A single phenylalanine, set midway along an exposed strand, is the only aromatic residue in the binding site of the Sigma-54 modulation protein from Nonlabens. Our binder is a 70-residue miniprotein. All structures and binding effects discussed here are predictions, and none has been measured.

Target sequence: MIHFNYVHVPTNKKLEKFTTEKLQVLHEESKIRRIDITYKKMFDIKNRTREVAMIQVSLSNKNVFCEIESLNFKKSVSIAVDTLMNELVEEHNLLSA

Starting binder: SRERMLRQAMRQVREAAEEGILLRLKLIRRRADGSATQYIVEAYEDEDGEIYVELEESDYTPEEVAEMEQ

Computed backbone of the complex, before any changes:
């Protein structure tokens, strides 16, 4: 259901728990079959560390992917989940309430 | 609506930049027919310290998506 991947970053169970809790908001979207999360550490052009969260949500007949580069993984995850929620709600709800 | 979602994404990126966090947000929506739309929202700071946010939207046909994945 939820799969975690790490690129240049050691595994971190506290981060996985934080991410799983954030993803609960997406549970209202009952068509989700799989969520893939990748945590990646990168360096920008000034050699500063970027902590990237990549989240792919797989539904029956489509996929939505969001990637956020920021200073830390928790921030990146939070923004990615909010973005995905807004995207998924817009497709299912014709009226904004 | 797509316009509202994009405005919210741009606002999030701008607000983070004003707190000193320059974000790059990539959103890809892949549809059942294999087509895709990619949005990239990124904050930049100019020489004067002013923040501006750019949005790039790209649409790809199923054939284009298949070629890019190969």
């Amino acid at each position: 259901m939820i799969h975690f991947n790490y690129v240049h970053v050691p595994t971190n169970k506290k981060l996985e728990k934080f991410t799983t809790e954030k993803l609960q908001v997406l549970h209202e979207e009952s068509k989700i079959r799989r969520i893939d999360i990748t945590y990646k550490k990168m360096f920008d052009i000034k050699n500063r560390t970027r902590e990237v969260a990549m989240i792919q949500v797989s539904l029956s007949n489509k996929n939505v992917f969001c990637e956020i580069e920021s200073l830390n993984f928790k921030k990146s995850v939070s923004i990615a989940v909010d973005t995905l929620m807004n995207e998924l709600v817009e497709e299912h709800n014709l009226l904004s309430a | 609506s797509r316009e509202r979602m994009l405005r919210q994404a741009m606002r999030q990126v701008r607000e983070a930049a004003e707190e000193g966090i320059l974000l790059r947000l990539k959103l890809i929506r892949r549809r059942a027919d294999g087509s895709a739309t990619q949005y990239i929202v990124e904050a930049y700071e100019d020489e004067d310290g002013e923040i501006y946010v750019e949005l790039e939207e790209s649409d790809y046909t199923p054939e284009e998506v298949a070629e890019m994945e190969q």

The binder's first strand, R24 to R30, pairs backbone to backbone with the target strand from E69 to N63, and binder I28 rests on that phenylalanine, F65. The binder loop just before the strand meets target R50 and L71, while the binder's first helix approaches the target helix bearing T83 and N86. Each candidate is made from the best design so far, called the parent, and is compared with it.

## Candidate 1: K26R

Binder K26, in the paired strand, shares backbone hydrogen bonds with target E67. Variant K26R is predicted to preserve affinity. Arginine keeps the pairing and adds side-chain contact and a salt bridge with E67. Exposed ion pairs compete with water, which may explain why this one brings no clear benefit. Lysine stays.

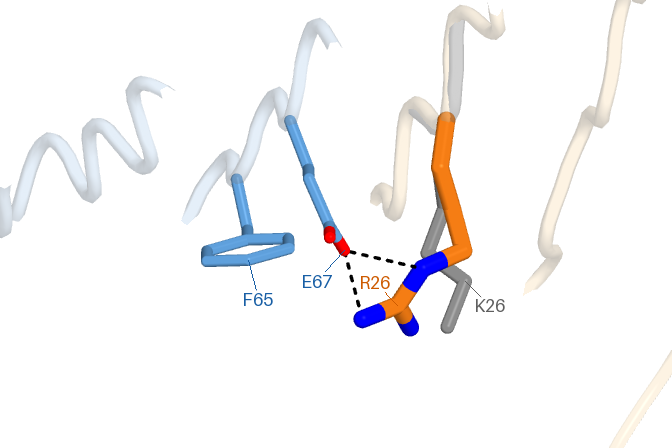
Binder K26R near target F65 and E67, with the old side chain gray, the new one orange and target residues blue. Dashes in these pictures mark polar contacts in a single prediction; the text goes by what most predictions agree on, which may be fewer bonds.

## Candidate 2: R4N

Binder R4, in the first helix, only grazes target E90. The R4N variant's predicted affinity seems about the same as the parent's. Asparagine makes no lasting contact, and elsewhere binder I21 picks up target K75. The arginine probably contributes little, and the parent is unchanged.

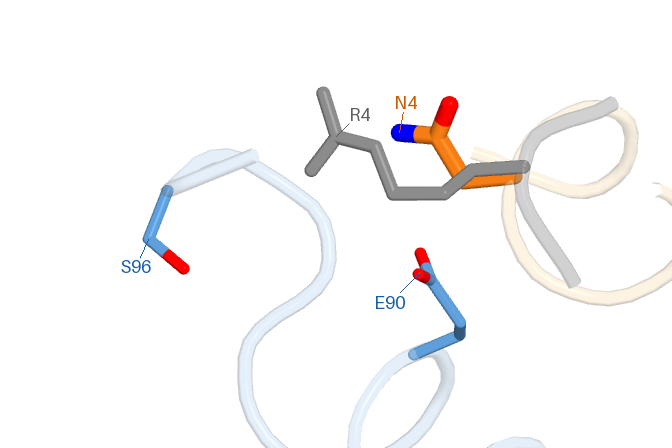
Binder R4N with target E90 and S96.

## Candidate 3: L22P

Binder L22, in the loop leading into the strand, makes a backbone hydrogen bond to target R50. With L22P, modelled binding improves over the parent. Proline gives up that bond and nestles against target R50 and L71, while binder L23 loses touch with target S70. Its ring restricts the backbone and may hold the loop in a shape that suits this surface. L22P is carried forward.

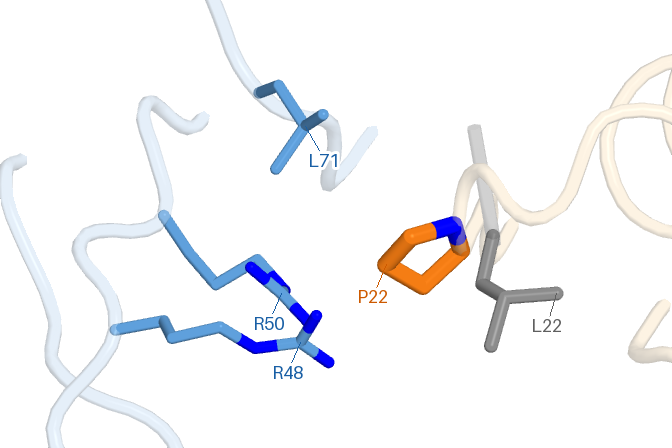
Binder L22P with target R48, R50 and L71.

## Candidate 4: P22E

The mutation P22E replaces the ring that now lies against target R50 and L71. The predicted binding outlook is negative. Glutamate forms a salt bridge with target R48 and restores the backbone bond to R50, but the ring's contacts go, as do those of binder M5 with target N86 and binder A32 with target N61. Loop shape plausibly matters more here than matching charge. Proline stays.

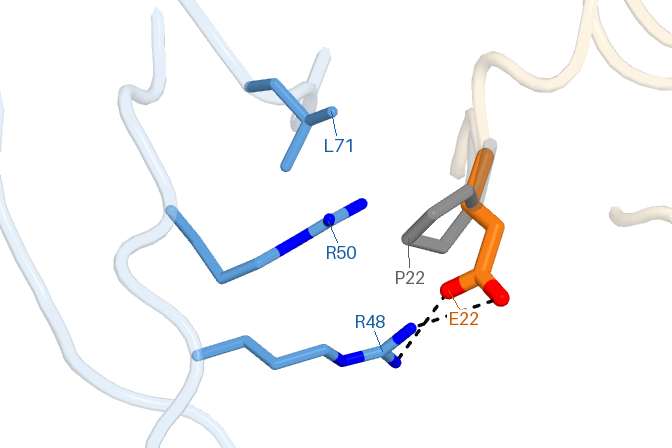
Binder P22E with target R48, R50 and L71.

## Candidate 5: L27I

In this parent, binder L27 reaches from the strand to target C66. The sequence containing L27I is expected to bind about as tightly. Isoleucine leans on target T83 instead. Binder S1 gains backbone bonds to the target helix, while binder Q8 loses target N86 and binder L25 loses T83. Either hydrophobic side chain appears to serve, and leucine is retained.

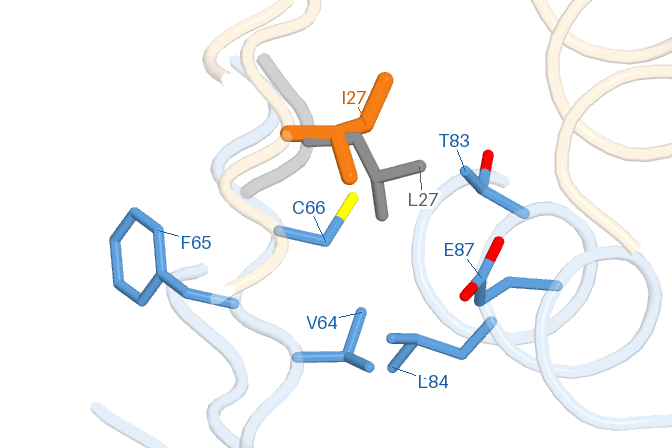
Binder L27I with target V64, F65, C66, T83, L84 and E87.

## Candidate 6: R30Y

Binder R30, toward the far end of the strand, pairs with target N63 through the backbone. Variant R30Y is predicted to enhance affinity greatly. Tyrosine keeps the pairing and lays its side chain against N63. Binder R24 gains a salt bridge with target E67, although the hydrogen bonds from binder Q8 and A32 disappear. Aromatic residues favor strands and offer a broad surface, so the ring probably secures this end of the pairing. R30Y joins the parent.

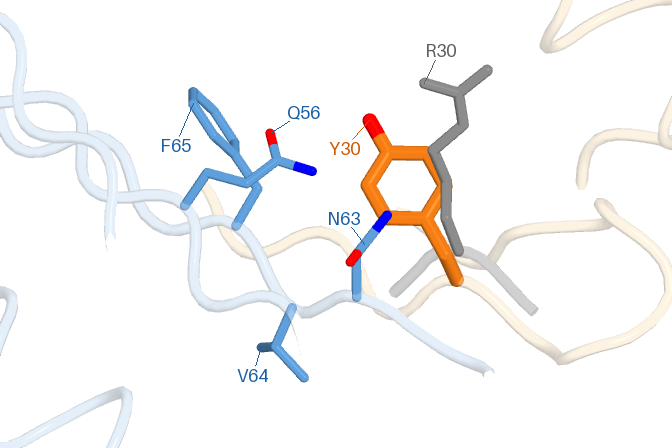
Binder R30Y with target Q56, N63, V64 and F65.

## Candidate 7: Q12G

Binder Q12, in the first helix, brushes target I79. Computed affinity for Q12G appears level with the parent's. Glycine has no persistent contact with the target, so the glutamine side chain seems dispensable at the interface. Glycine also tends to weaken helices, though no cost shows here. The mutation is not adopted.

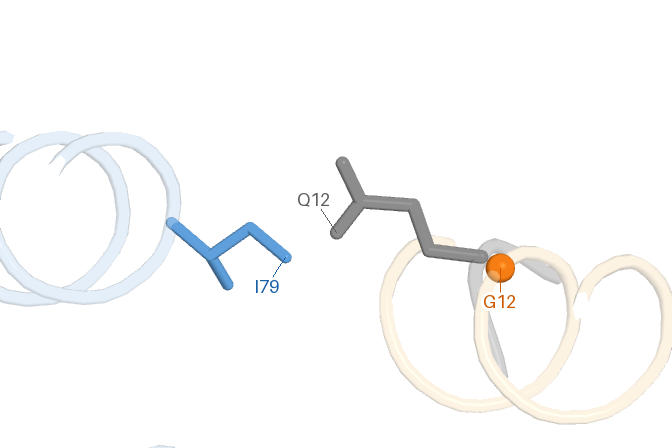
Binder Q12G with target I79.

## Candidate 8: P22L and S58E

P22L removes the proline resting on target R50 and L71, and S58E alters a residue in the binder's third strand with no regular target contact. Together, they make predicted binding deteriorate. Leucine returns to the backbone bond with R50, and E58 stays clear of the target. Binder Q8 and L23 regain contacts, but binder R2 loses its salt bridge to target E87 and M5 leaves target N86. Given candidate 3, losing proline is the likelier cause, although this pair cannot separate the two. Neither is kept.

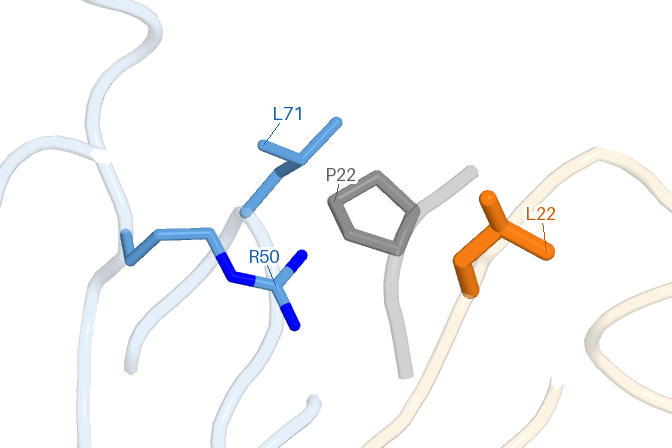
Binder P22L with target R50 and L71.

## Candidate 9: S1H

Binder S1, at the start of the chain, makes a backbone hydrogen bond to target E90. For S1H, the computed outlook is negative. Histidine hardly reaches E90, and binder R2 takes over the backbone bond. A small residue may fit better here, but so modest a rearrangement does not clearly explain the loss. Serine stays.

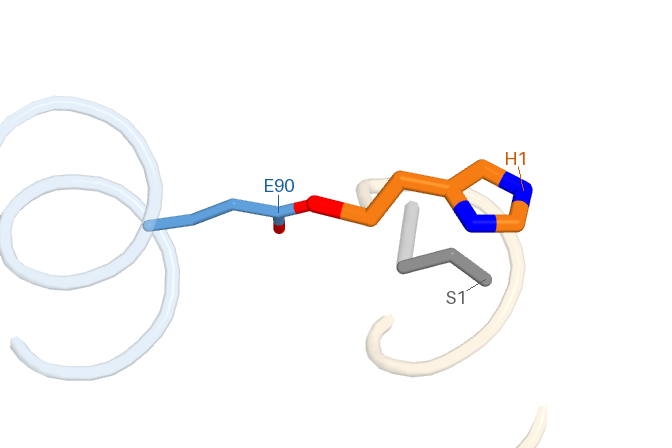
Binder S1H with target E90.

## Candidate 10: P22D and R31L

P22D replaces the proline against target R50 and L71, while R31L replaces a strand arginine that only skims target N61. The sequence containing both is predicted to bind more loosely. Aspartate bridges to target R48 and keeps contact with R50, adding a backbone bond, but it loses L71 and sits near the like-charged target D44. Binder L31 makes no lasting contact, and binder R24 loses its bridge to target E67. Repulsion and a freer loop may both contribute, and an effect of R31L cannot be excluded. The parent stands.

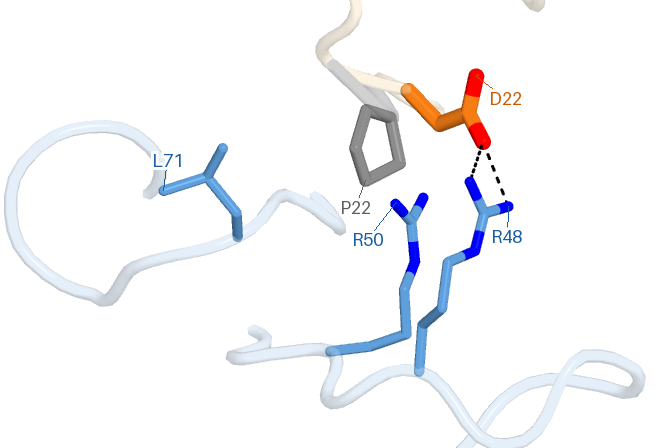
Binder P22D with target R48, R50 and L71.

## Candidate 11: P22V and R24Q

Here P22V removes the ring beside target R50 and L71. R24Q changes the strand's first residue, which pairs with target E69 and forms salt bridges with both E67 and E69. The variant is predicted to lower affinity sharply. Glutamine keeps the pairing and side-chain contact with E69 but neither bridge. The loop also shifts: binder V22 moves onto target S70 and I79, L23 trades I79 for R50, and I21 exchanges its side-chain contact with L71 for a backbone bond. Lost charge and a displaced loop are both plausible causes, and both mutations are dropped.

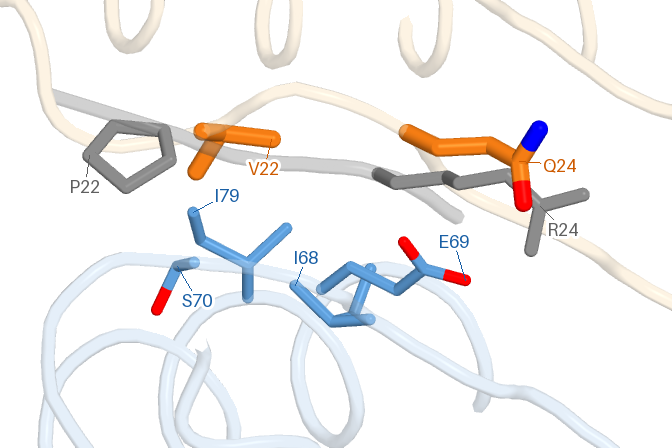
Binder P22V and R24Q with target I68, E69, S70 and I79, the old binder laid onto the new pose.

## Candidate 12: R29V and E42D

Binder R29 lies against target E87 and forms a salt bridge with it, whereas binder E42, in the second strand, has no regular target contact. With R29V and E42D, predicted affinity appears higher than the parent's. Valine still touches E87 without the bridge, D42 stays away from the target, and binder S1 gains a backbone bond to target N86. Valine's preference for strands could steady the paired edge, but neither mutation is tested alone, so the credit cannot be assigned. Both are carried forward.

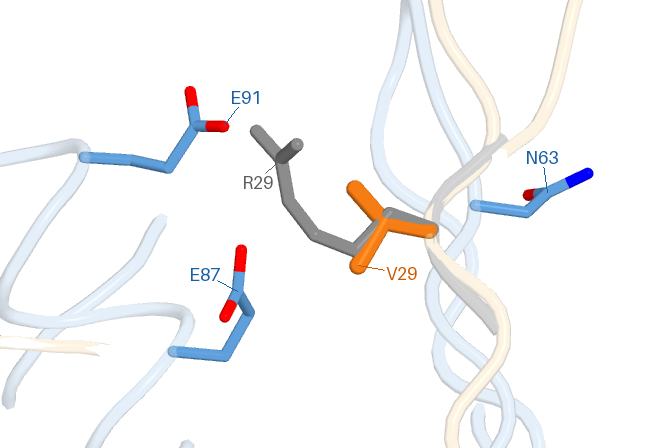
Binder R29V with target N63, E87 and E91.

## Candidate 13: I21P

Binder I21, in the loop, rests against target L71. With I21P, modelled binding deteriorates severely. The new proline only grazes target R50, and neighboring P22 loses L71 as well. The first helix shifts too, with binder M5 moving from target T83 to E87. Consecutive prolines probably force the loop off its hydrophobic support, so a residue that helps at one position can harm at the next. Isoleucine stays.

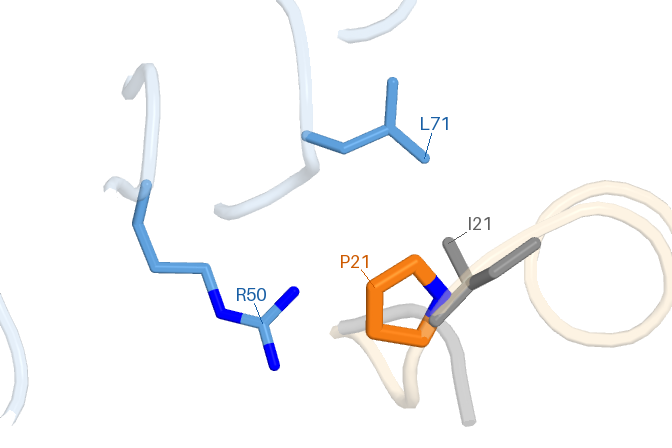
Binder I21P with target R50 and L71.

## Candidate 14: E67A

This mutation concerns the binder's own E67, in its second helix, which makes no lasting target contact. The predicted outlook for E67A is neutral. Alanine is equally remote from the target. Binder S1 loses its bond to target N86 without evident cost, suggesting that this bond matters little. The parent is unchanged.

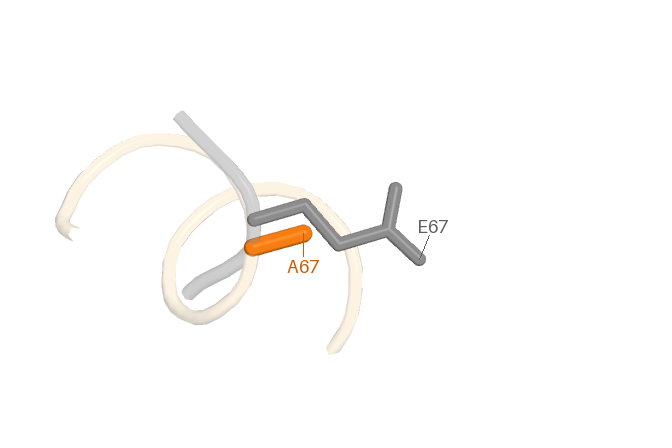
Binder E67A, with no target residue close enough to draw.

## Candidate 15: E3R

Binder E3 sits in the first helix without engaging the target. The sequence containing E3R is expected to bind with much the same tightness. Arginine finds no partner either, and the bond from binder S1 to target N86 again lapses. Reversing a charge that faces no target residue apparently does little. Glutamate is retained.

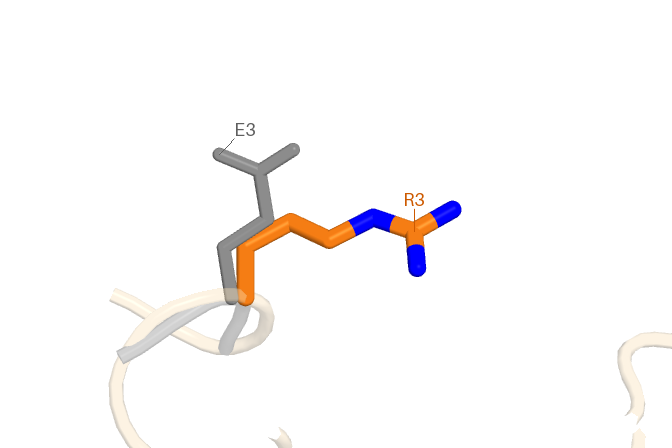
Binder E3R, with no target residue close enough to draw.

## Candidate 16: L27E and Y30F

Binder L27 touches target T83 in this parent, and binder Y30 pairs with and covers target N63. Variant L27E with Y30F is predicted to lower affinity greatly. Phenylalanine preserves tyrosine's contacts. Glutamate still touches T83 but brings negative charge close to target E87, and the links from binder R24 to target E67 and S1 to N86 vanish. An acid in a hydrophobic position beside another acid is the likelier culprit, though the missing tyrosine hydroxyl could contribute. Neither mutation is kept.

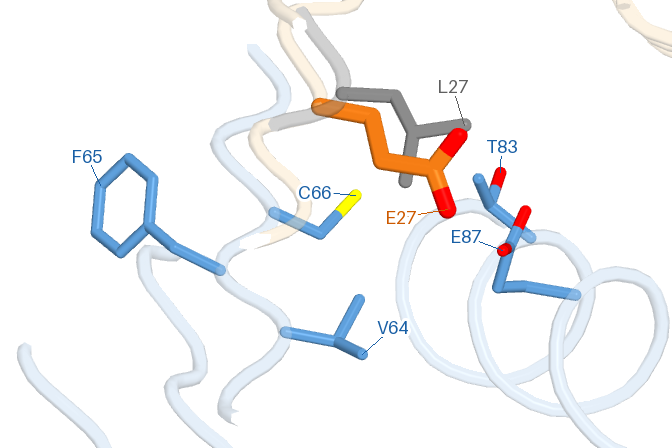
Binder L27E with target V64, F65, C66, T83 and E87.

## Candidate 17: K26R

K26R is now tried in the improved parent, where the lysine still pairs with target E67 through the backbone. Its computed affinity seems the same as the parent's. Arginine again adds side-chain contact and a salt bridge with E67, but binder R24 loses its own bridge to that residue, and S1 loses its bond to target N86. The two arginines may simply compete for one partner. Lysine stays.

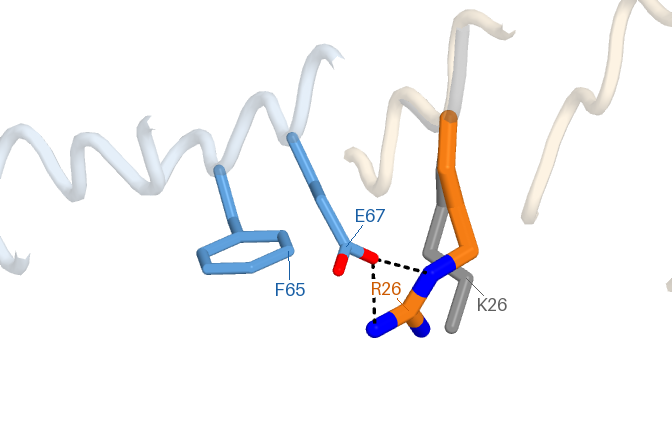
Binder K26R with target F65 and E67.

## Candidate 18: P22L

P22L, this time alone, replaces the proline lying against target R50 and L71. Predicted binding deteriorates versus the parent. Leucine touches both residues and also reaches target E69 and S70, while binder S1 loses its bond to target N86. Broader contact does not compensate, which supports the inference that proline helps by shaping the backbone. Proline stays.

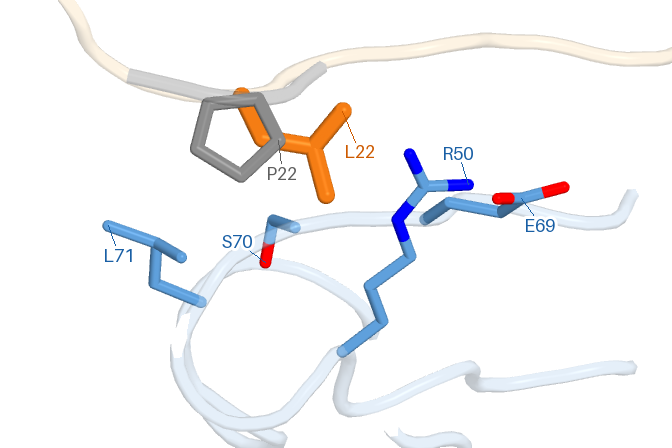
Binder P22L with target R50, E69, S70 and L71.

## What this target wants

The best design is candidate 12, which carries L22P, R29V, R30Y and E42D. It is predicted to bind far better than the starting binder, and its interface is modelled with confidence.

Final binder: SRERMLRQAMRQVREAAEEGIPLRLKLIVYRADGSATQYIVDAYEDEDGEIYVELEESDYTPEEVAEMEQ

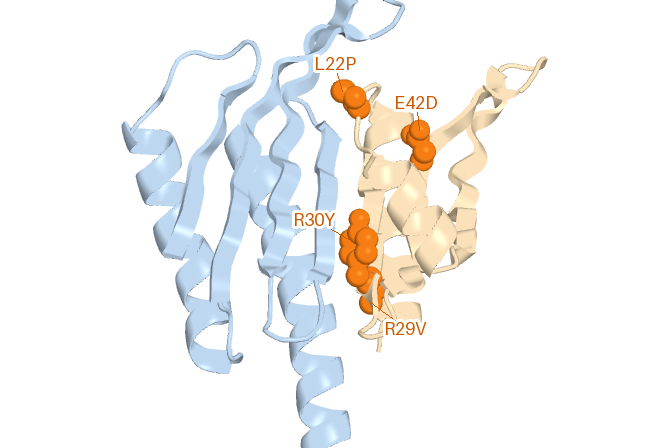
The final complex, with the target pale blue, the binder pale orange and the side chains that differ from the start as orange spheres.

The predictions favor a binder strand whose positions 24, 26, 28 and 30 pair with target E69, E67, F65 and N63. Along it they favor arginine at 24, facing the two glutamates, lysine or arginine at 26, and tyrosine at 30. Position 27 takes leucine or isoleucine, and valine at 29, adopted together with E42D, serves without a salt bridge. Binder L25 and I28 supply hydrophobic contact with target I68 and F65, though neither is varied here.

In the loop, the predictions favor isoleucine at 21 and proline at 22, holding target L71 and R50, with binder L23 against target I79. The first helix adds R2 against target E87 and M5 against target T83 and N86, and serine is preferred to histidine at position 1. The substitutions tried at binder positions 3, 4, 12 and 67 make little predicted difference.

The designs predicted to bind less well advise against replacing P22, even to gain a salt bridge, and against proline at 21. Results from paired mutations also warn against an acid at 27 and against removing the charge at 24.